# Shaping a nanobody against a plasmid stabilization protein

The target is a plasmid stabilization protein from unclassified Opitutaceae, or possibly one domain of it.

Target sequence: MPPGYDFSLSSKAIRSLLGASTRWRRMTMDAIEQLAGNPFAEADLKESSSEGRTYPVVVRENIIITYWVDHGARIVHVMLIEFVKD

Starting nanobody: QVQLVETGGGLVQPGGSLKLSCAASGSISRFKIVGWYRQAPGKQRELVATMIGRIQTYSEDSVKGRFTISRDNAKNTVYLQMNSLKPEDTAVYYCNAFLKLRRWRDYWGQGTQVTVSS

Here is the predicted structure of the unmutated complex.
Amino acid sequence: MPPGYDFSLSSKAIRSLLGASTRWRRMTMDAIEQLAGNPFAEADLKESSSEGRTYPVVVRENIIITYWVDHGARIVHVMLIEFVKD
Amino acid sequence: QVQLVETGGGLVQPGGSLKLSCAASGSISRFKIVGWYRQAPGKQRELVATMIGRIQTYSEDSVKGRFTISRDNAKNTVYLQMNSLKPEDTAVYYCNAFLKLRRWRDYWGQGTQVTVSS
């Protein structure tokens, strides 16, 4: 039973999450739970910021989560949550 | 099932303080969002402050610096410390928990009235 990490959300991610429908919030929290429970898992892809930093990205149905893992603090930091149309 | 019970509301003069409590009756996972909302007459319910997961808090700008959300995990209770109260803070305050027992669900308390008046 390996220990999971905690999670945090950026202010932008908080606004996206709390502003979403209940369905989208449920799906997003399930995804975050999986990320925090599997902090060493390979991401689906990586995206570069305008400042040159590369962030892992997971895609679950219509939800895109951009994050990074702080192994020192044992926290998955969710930077951006995006909901795309069908 | 999770039940949420708010206490601590009341009538207070401007500049005064109140501390609201929200006691939860169910199992709580470490992945949860718990918070306080308020609804004034004729207005939509609005977020006041929230705790996200184990380590993060967030407060709306209108209450930042005046209201503080906290918790006591041993008592399964979330608090809202309300300082420097203003008449515009008058509202029914609701506790909300978004948490997973079998699935993610919203749970709401019945609300507690806070009235800030001379």

The site combines a strand, around target D6 to L9, with a helical surface. There, hydrophobic target residues I14, L18 and M29 sit alongside charged R25, R26, D30 and E33.

Of the nanobody's three binding loops, CDR2 meets the strand and target I14, CDR3 covers the charged patch, and CDR1 reaches target residues including F7 and L17. Numbering runs sequentially along each chain and follows no antibody scheme.

Each step makes a few substitutions in the parent sequence, meaning the best design so far. All structures and binding changes come from computer prediction, with nothing measured at the bench.

## Step 1: Methionine in CDR1, a charge reversal in CDR3

F31M/L99S/R105E leaves predicted affinity about the same, so the parent sequence stays. Binder F31 rests against target F7, E33 and A36, whereas M31 finds no steady partner, and neighboring binder R30 lets go of target G4 and Y5. Position 99 has no lasting contact either way, and E105 only grazes target R26. A new contact between binder I33 and target M29 may offset some losses.

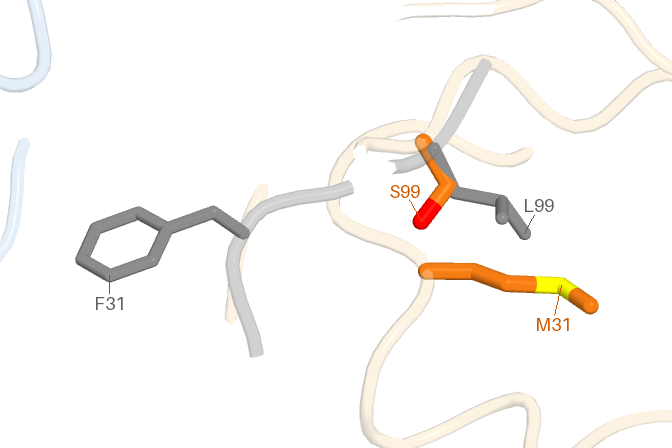
F31M/L99S, with the old binder overlaid on the new pose: old side chains are gray, new ones orange and target residues blue, though none is near enough to appear here. Dashes in these pictures mark polar contacts in a single prediction; the text counts only contacts that most of the models share.

## Step 2: Methionine in CDR1, isoleucine in CDR3

With F31M/R103I, predicted affinity is again essentially unchanged, and neither substitution is kept. The contacts of binder F31 and R30 disappear as before. Binder R103 has no steady partner, and I103 merely brushes target R26. Those original CDR1 contacts appear dispensable.

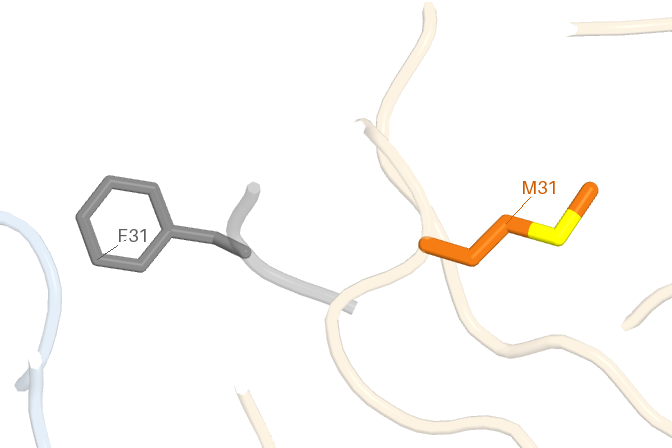
F31M, with the old binder overlaid on the new pose and no target residue in range.

## Step 3: Methionine in CDR1, glutamate in CDR3

F31M/R105E is predicted to strengthen binding and becomes the parent sequence. Where binder R105 has no steady contact, E105 forms a salt bridge with target R26, a sensible match for this arginine-rich helix. CDR1 again sheds its F31 and R30 contacts, while binder I33 gains target M29.

Step 1 differs only by L99S, so that serine seems to cancel the benefit, perhaps by altering the loop's shape.

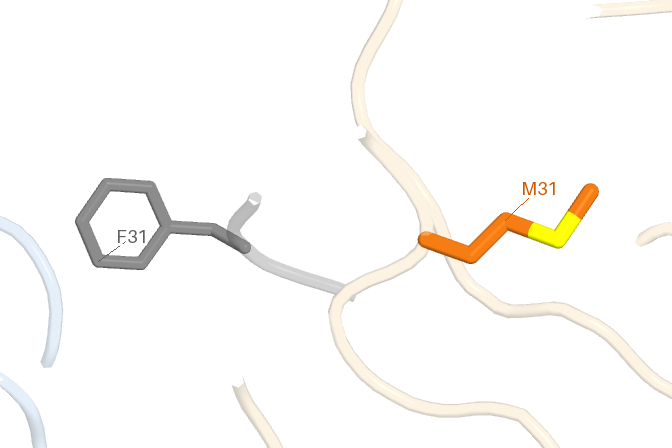
F31M after overlaying the old binder on the new pose, with no target residue close enough to draw.

## Step 4: Lysine in CDR2

Predicted affinity decreases sharply with I52K/Y58F/R103S, and no reliable complex emerges. In the parent sequence, I52 nestles among target F7, L9 and I14, Y58 touches target I14, and R103 lies against target R26. Placing a charged lysine in that hydrophobic cluster is a plausible cause, although the substitutions cannot be separated.

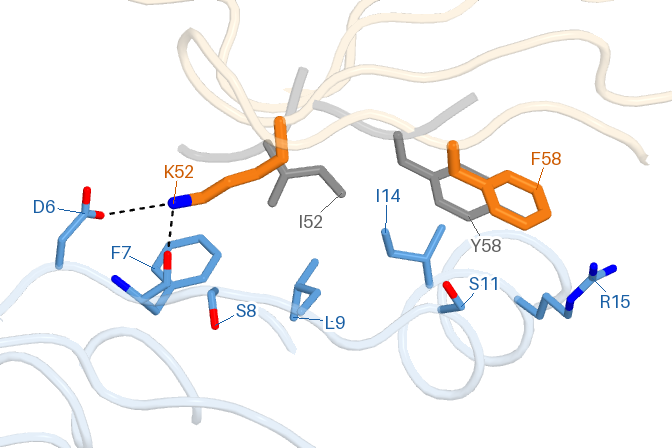
I52K/Y58F beside target residues including F7, L9 and I14.

## Step 5: Serine and glutamate side by side

I52S/G53E/R103Y is predicted to weaken binding greatly, leaving the nanobody's placement uncertain. Serine offers little to the hydrophobic cluster around binder I52, and glutamate adds bulk and charge where binder G53 just reaches target F7. Either could hurt, and the effect of tyrosine replacing the arginine beside target R26 is unknown.

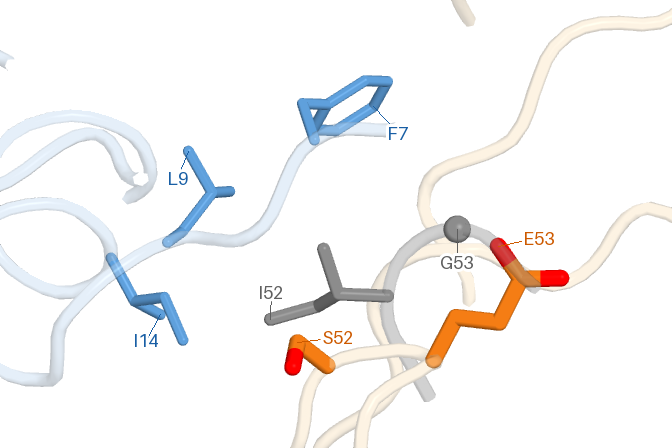
I52S/G53E with target F7, L9 and I14.

## Step 6: Replacing a ring and two charges

Y58N/R103I/D106A brings a large decrease in predicted affinity, with no dependable binding geometry. It removes the binder ring touching target I14, the arginine beside target R26 and the aspartate paired with target R25. Losing both the ring and the salt bridge may loosen two parts of the interface at once.

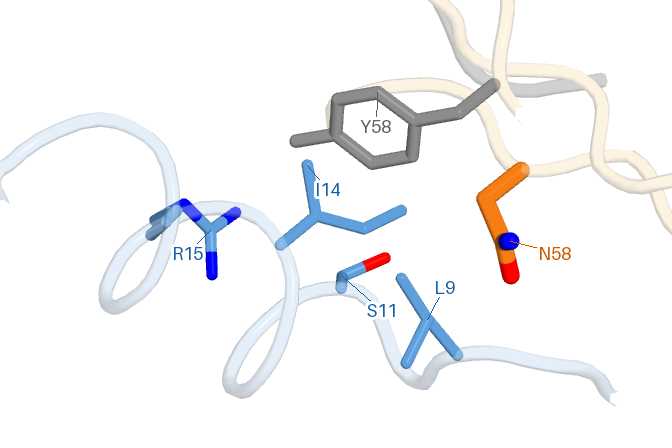
Y58N with target L9, S11, I14 and R15.

## Step 7: Acids for the CDR3 aromatics

F98E/W104D is predicted to weaken binding. Binder F98 lies across target R25, R26 and M29, while W104 covers target R26, M29 and E33 and hydrogen-bonds to R26 and D30. After substitution, E98 does form a salt bridge with target R25, but D104 meets target R23 instead. The nanobody shifts, and its I52 leaves target F7 and L9.

Arginine has a long, partly hydrocarbon side chain that rings can lie against. Opposite charge alone apparently cannot replace that fit.

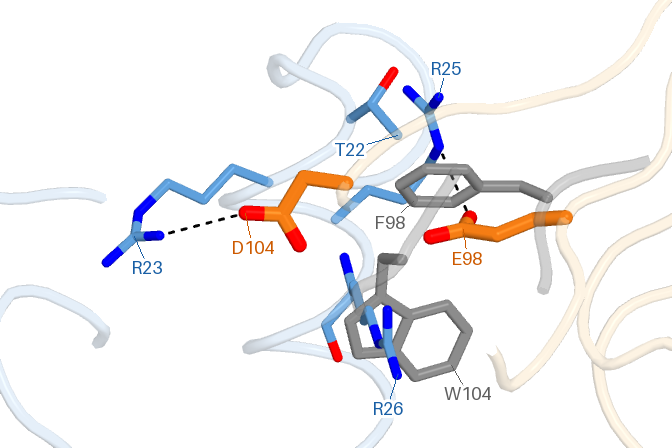
F98E/W104D with target T22, R23, R25 and R26, the old binder overlaid on the new pose.

## Step 8: Two leucines and an isoleucine

Predicted affinity increases with V34L/I52L/R103I, and all three substitutions carry forward. Binder R103 sits close to the likewise positive target R26, which neutral I103 only skims, so relief of repulsion may help. L52 keeps target I14 but gives up F7 and L9, and position 34 has no steady contact before or after.

Elsewhere, binder T50 gains target L18, while binder E105 loses its salt bridge. With such mixed changes, no single substitution earns the credit.

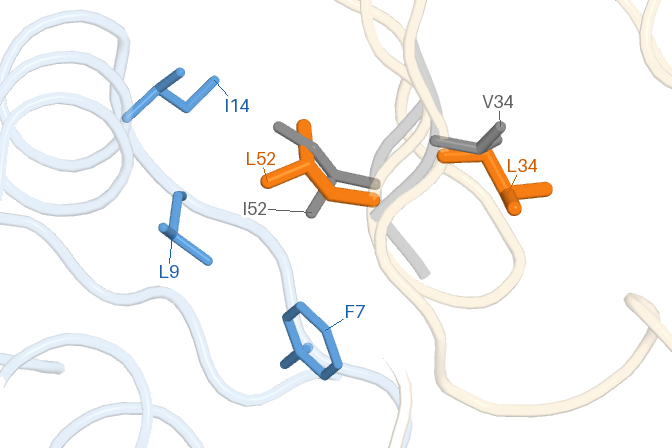
V34L/I52L with target F7, L9 and I14.

## Step 9: A larger ring and two smaller residues

I33A/F98W/D106G is predicted to weaken binding severely, and the complex cannot be placed with confidence. In the parent sequence, I33 and F98 share target M29, while F98 and D106 share target R25. Trimming two of these binder residues and enlarging the third may spoil a closely fitted cluster.

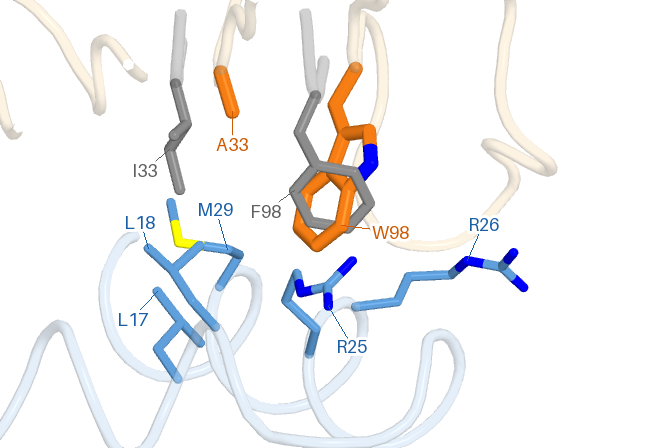
I33A/F98W with target L17, L18, R25, R26 and M29.

## Step 10: Substitutions facing strand and helix

For R54I/Q56Y/F98D, predicted affinity decreases steeply and no trustworthy pose remains. Binder R54 normally pairs with target D6, and Q56 lies along target S8 and L9, hydrogen-bonding to the L9 backbone. Isoleucine cannot make that salt bridge, and tyrosine may not fit the backbone bond. Aspartate also removes the ring from binder position 98, adding another possible cause.

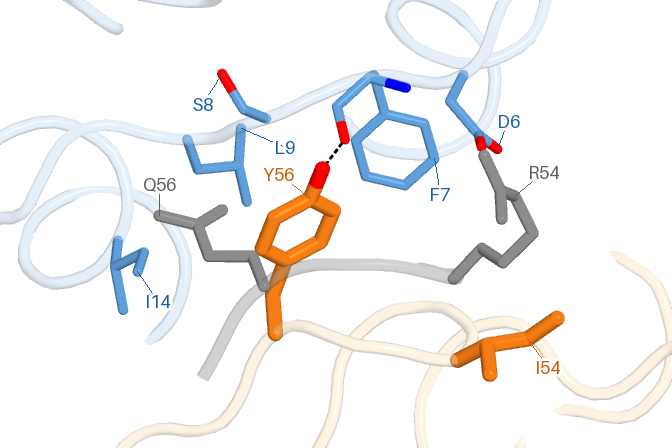
R54I/Q56Y with target D6, F7, S8, L9 and I14.

## Step 11: Removing a hydroxyl and a charge

Y58F/R102V makes no appreciable difference to predicted affinity and is not adopted. Binder F58 touches target S11 and I14 just as tyrosine does, suggesting that the hydroxyl contributes little. Position 102 has no steady partner in either form. New salt bridges, from binder K32 to target E33 and binder E60 to target R15, bring no net gain.

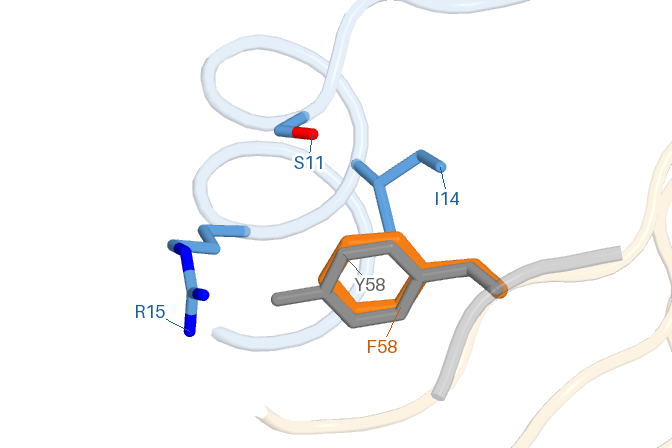
Y58F with target S11, I14 and R15.

## Step 12: A substitution in each loop

A large decrease in predicted affinity follows I33M/R54I/D106K, with no reliable pose to inspect. Binder I54 cannot keep the salt bridge to target D6, and K106 puts a positive charge where aspartate pairs with target R25. These are plausible causes, though replacing binder I33 against target M29 may also matter.

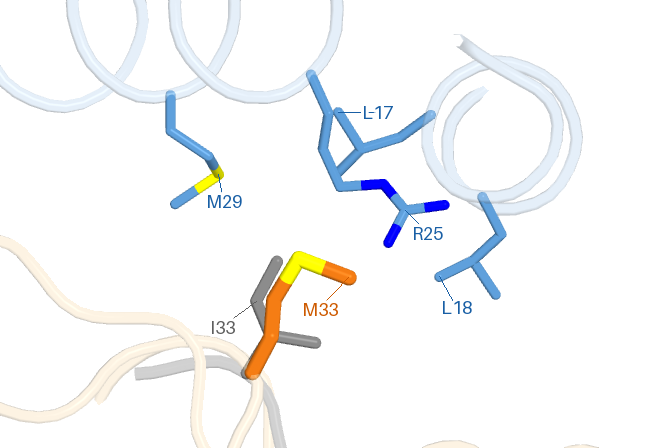
I33M with target L17, L18, R25 and M29.

## Step 13: Threonine and two phenylalanines

I33T/Y58F/I103F is predicted to weaken binding. The smaller, more polar T33 loses isoleucine's contact with target M29, and F103 loses a faint touch on target R26, although binder K32 now reaches target M29 and E33. F58 retains its contacts and appears tolerated in step 11, so suspicion falls on the other two substitutions.

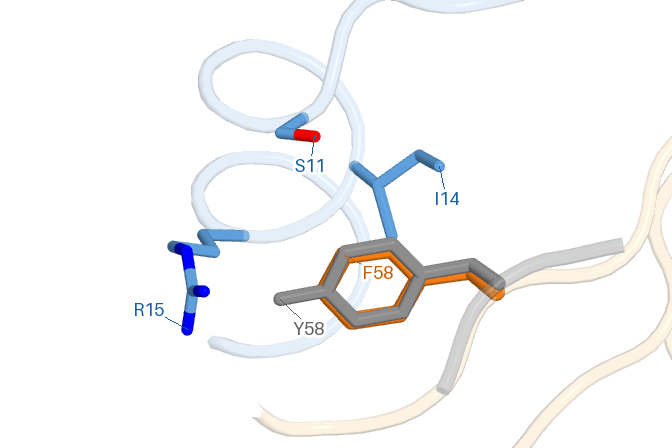
Y58F alongside target S11, I14 and R15.

## Step 14: A ring near the strand, valine in CDR3

Predicted affinity decreases with R30K/I55F/K100V. Binder F55 reaches target D6, F7 and I75, where I55 has no steady contact. However, V100 drops the salt bridge to target D30, and K30 loses a glancing contact with target P2. Binder F98 also leaves target M29, and W104 loses its backbone bond to target R26. The looser CDR3 may outweigh the added ring.

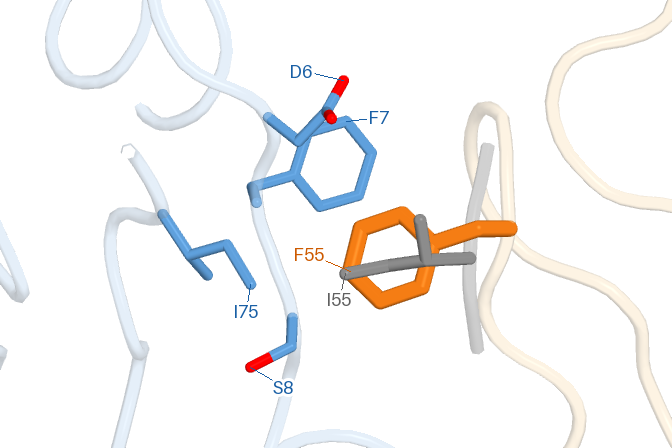
I55F with target D6, F7, S8 and I75.

## Step 15: Replacing two aromatics

Y58L/W104N is predicted to weaken binding drastically, and no convincing complex forms. Leucine replaces the binder ring against target S11 and I14. Asparagine can form hydrogen bonds, but is probably too small to span target R26, M29 and E33 as tryptophan does.

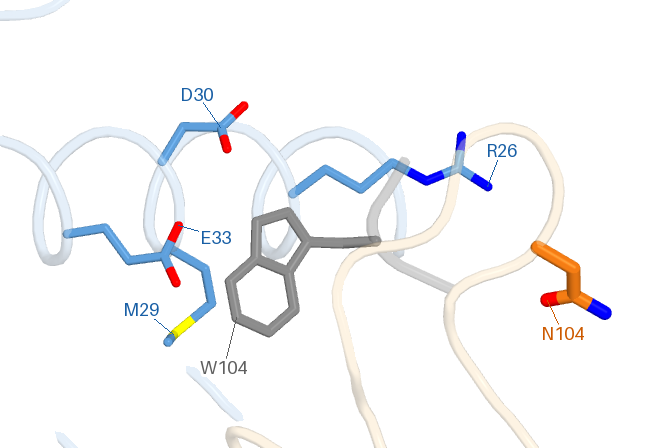
W104N with target R26, M29, D30 and E33, the variant overlaid on the parent's pose.

## Step 16: Proline and two small polar residues

R30S/K32P/L99T is predicted to strengthen binding and becomes the parent sequence. Binder R30 only grazes target P2, K32 and L99 have no steady contact, and none of their replacements makes one.

The changes appear elsewhere. Binder I33 gains target F7, I55 gains target D6, and W104 adds a hydrogen bond to target E33, while binder R54 sits less snugly against target D6 but keeps its salt bridge. Proline restricts backbone motion and might steady CDR1, but the contacts do not reveal which substitution helps.

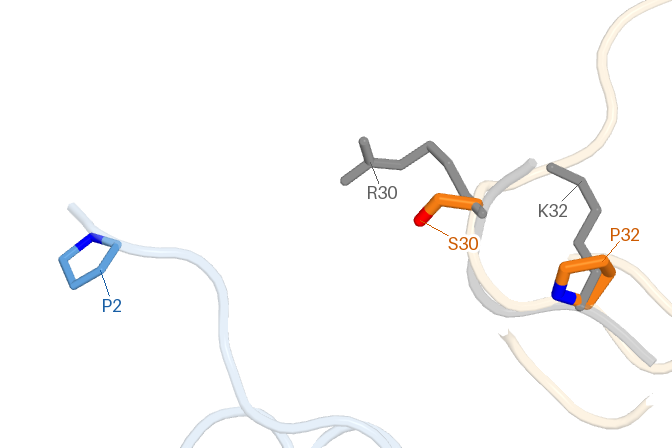
R30S/K32P with target P2.

## Step 17: Tryptophan into CDR2 and out of CDR3

With R54V/Y58W/W104D, predicted affinity decreases sharply. Binder W58 keeps tyrosine's contacts, adds target R15 and hydrogen-bonds to target S11. But V54 loses the salt bridge to target D6, and D104 trades tryptophan's whole network for a slight touch on target T22. Binder F98 also leaves target M29. As in step 7, aspartate looks a poor match for a spot beside acidic target D30 and E33.

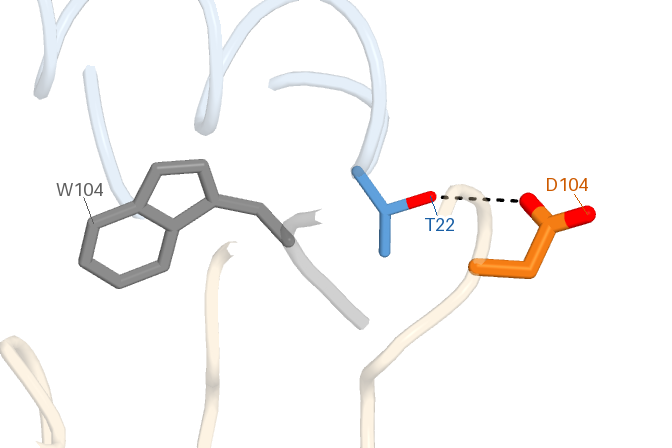
W104D with target T22, the old binder overlaid on the new pose.

## Step 18: Aliphatic residues along CDR2

I55V/Q56L/Y58I is predicted to weaken binding greatly. Binder V55 loses target D6 and I75, while I58 still meets target S11 and I14. L56 has no polar side-chain group to bond with the target L9 backbone and only skims the surface. CDR1 also loses target F7 and M29, suggesting that the disturbance spreads beyond CDR2.

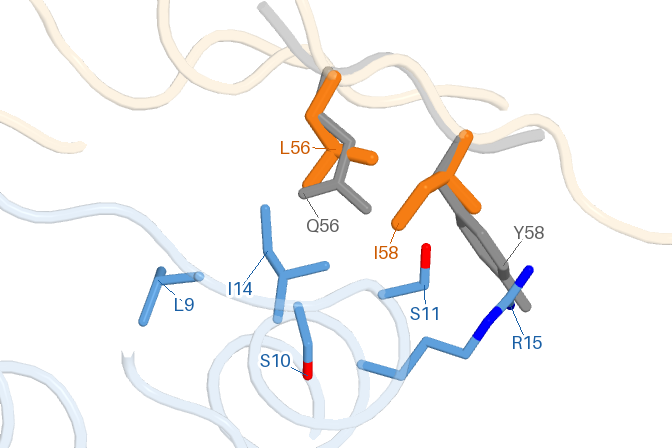
Q56L/Y58I with target L9, S10, S11, I14 and R15, the old binder overlaid on the new pose.

## Step 19: Glycine, methionine and arginine in CDR2

I55G/Q56M/Y58R produces a large decrease in predicted affinity. Binder G55 gives up target D6 and I75, and M56 touches target S10 and I14 without glutamine's backbone bond. R58 leaves target S11 and I14 for R15, where like charges probably repel. The missing hydrogen bond echoes step 18, though neither step isolates it.

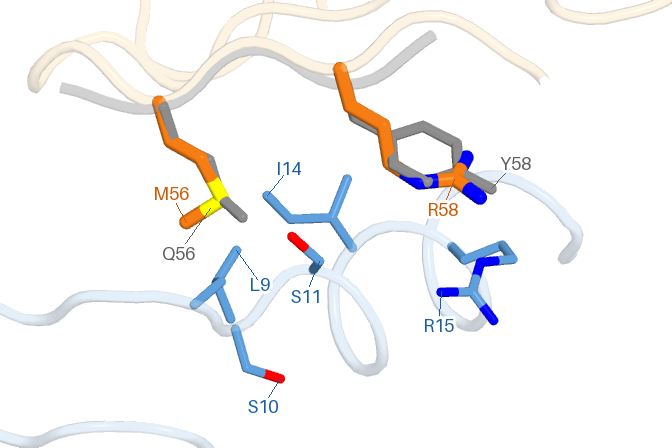
Q56M/Y58R with target L9, S10, S11, I14 and R15, the old binder overlaid on the new pose.

## What this target wants from a binder

The best design comes from step 16, with predicted affinity far above that of the starting nanobody. It carries R30S/F31M/K32P/V34L/I52L/L99T/R103I/R105E.

Final sequence: QVQLVETGGGLVQPGGSLKLSCAASGSISSMPILGWYRQAPGKQRELVATMLGRIQTYSEDSVKGRFTISRDNAKNTVYLQMNSLKPEDTAVYYCNAFTKLRIWEDYWGQGTQVTVSS

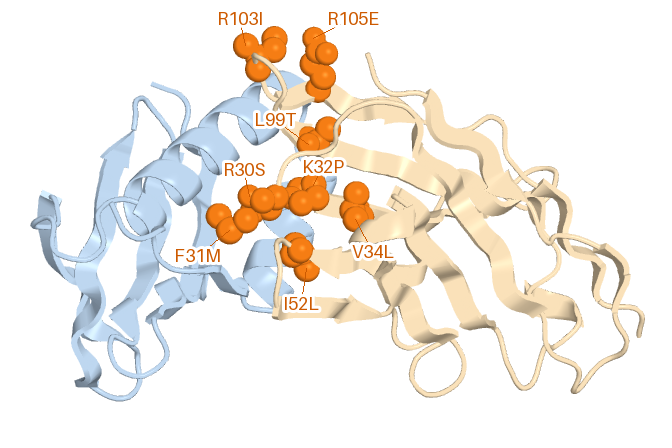
The final complex, with the target pale blue, the binder pale orange and side chains that differ from the start as orange spheres.

On the charged helix, the predictions favor aromatic residues flanked by matching charges. Binder F98 and W104 cover the surface around target R26 and M29, with W104 also supplying hydrogen bonds. Binder D106 pairs with target R25, and K100 with target D30 and E33.

Along the strand, they favor a positive residue at binder position 54 for target D6, and glutamine at 56 for the target L9 backbone. Largely hydrophobic contacts complete the fit: binder M31 and I33 meet target F7, I33 also meets target M29, I55 reaches target I75, and binder L47 and T50 meet target L18. Target I14 takes binder L52 and a ring at position 58, apparently either tyrosine or phenylalanine.

The predictions disfavor variants with polar residues at binder positions 33 or 52, acids replacing F98 or W104, or substitutions at R54, Q56, K100 or D106. Because substitutions come in groups, these individual preferences are inferences. Every predicted gain preserves the CDR3 aromatics and those polar anchors, and comes with changes mostly to the residues around them.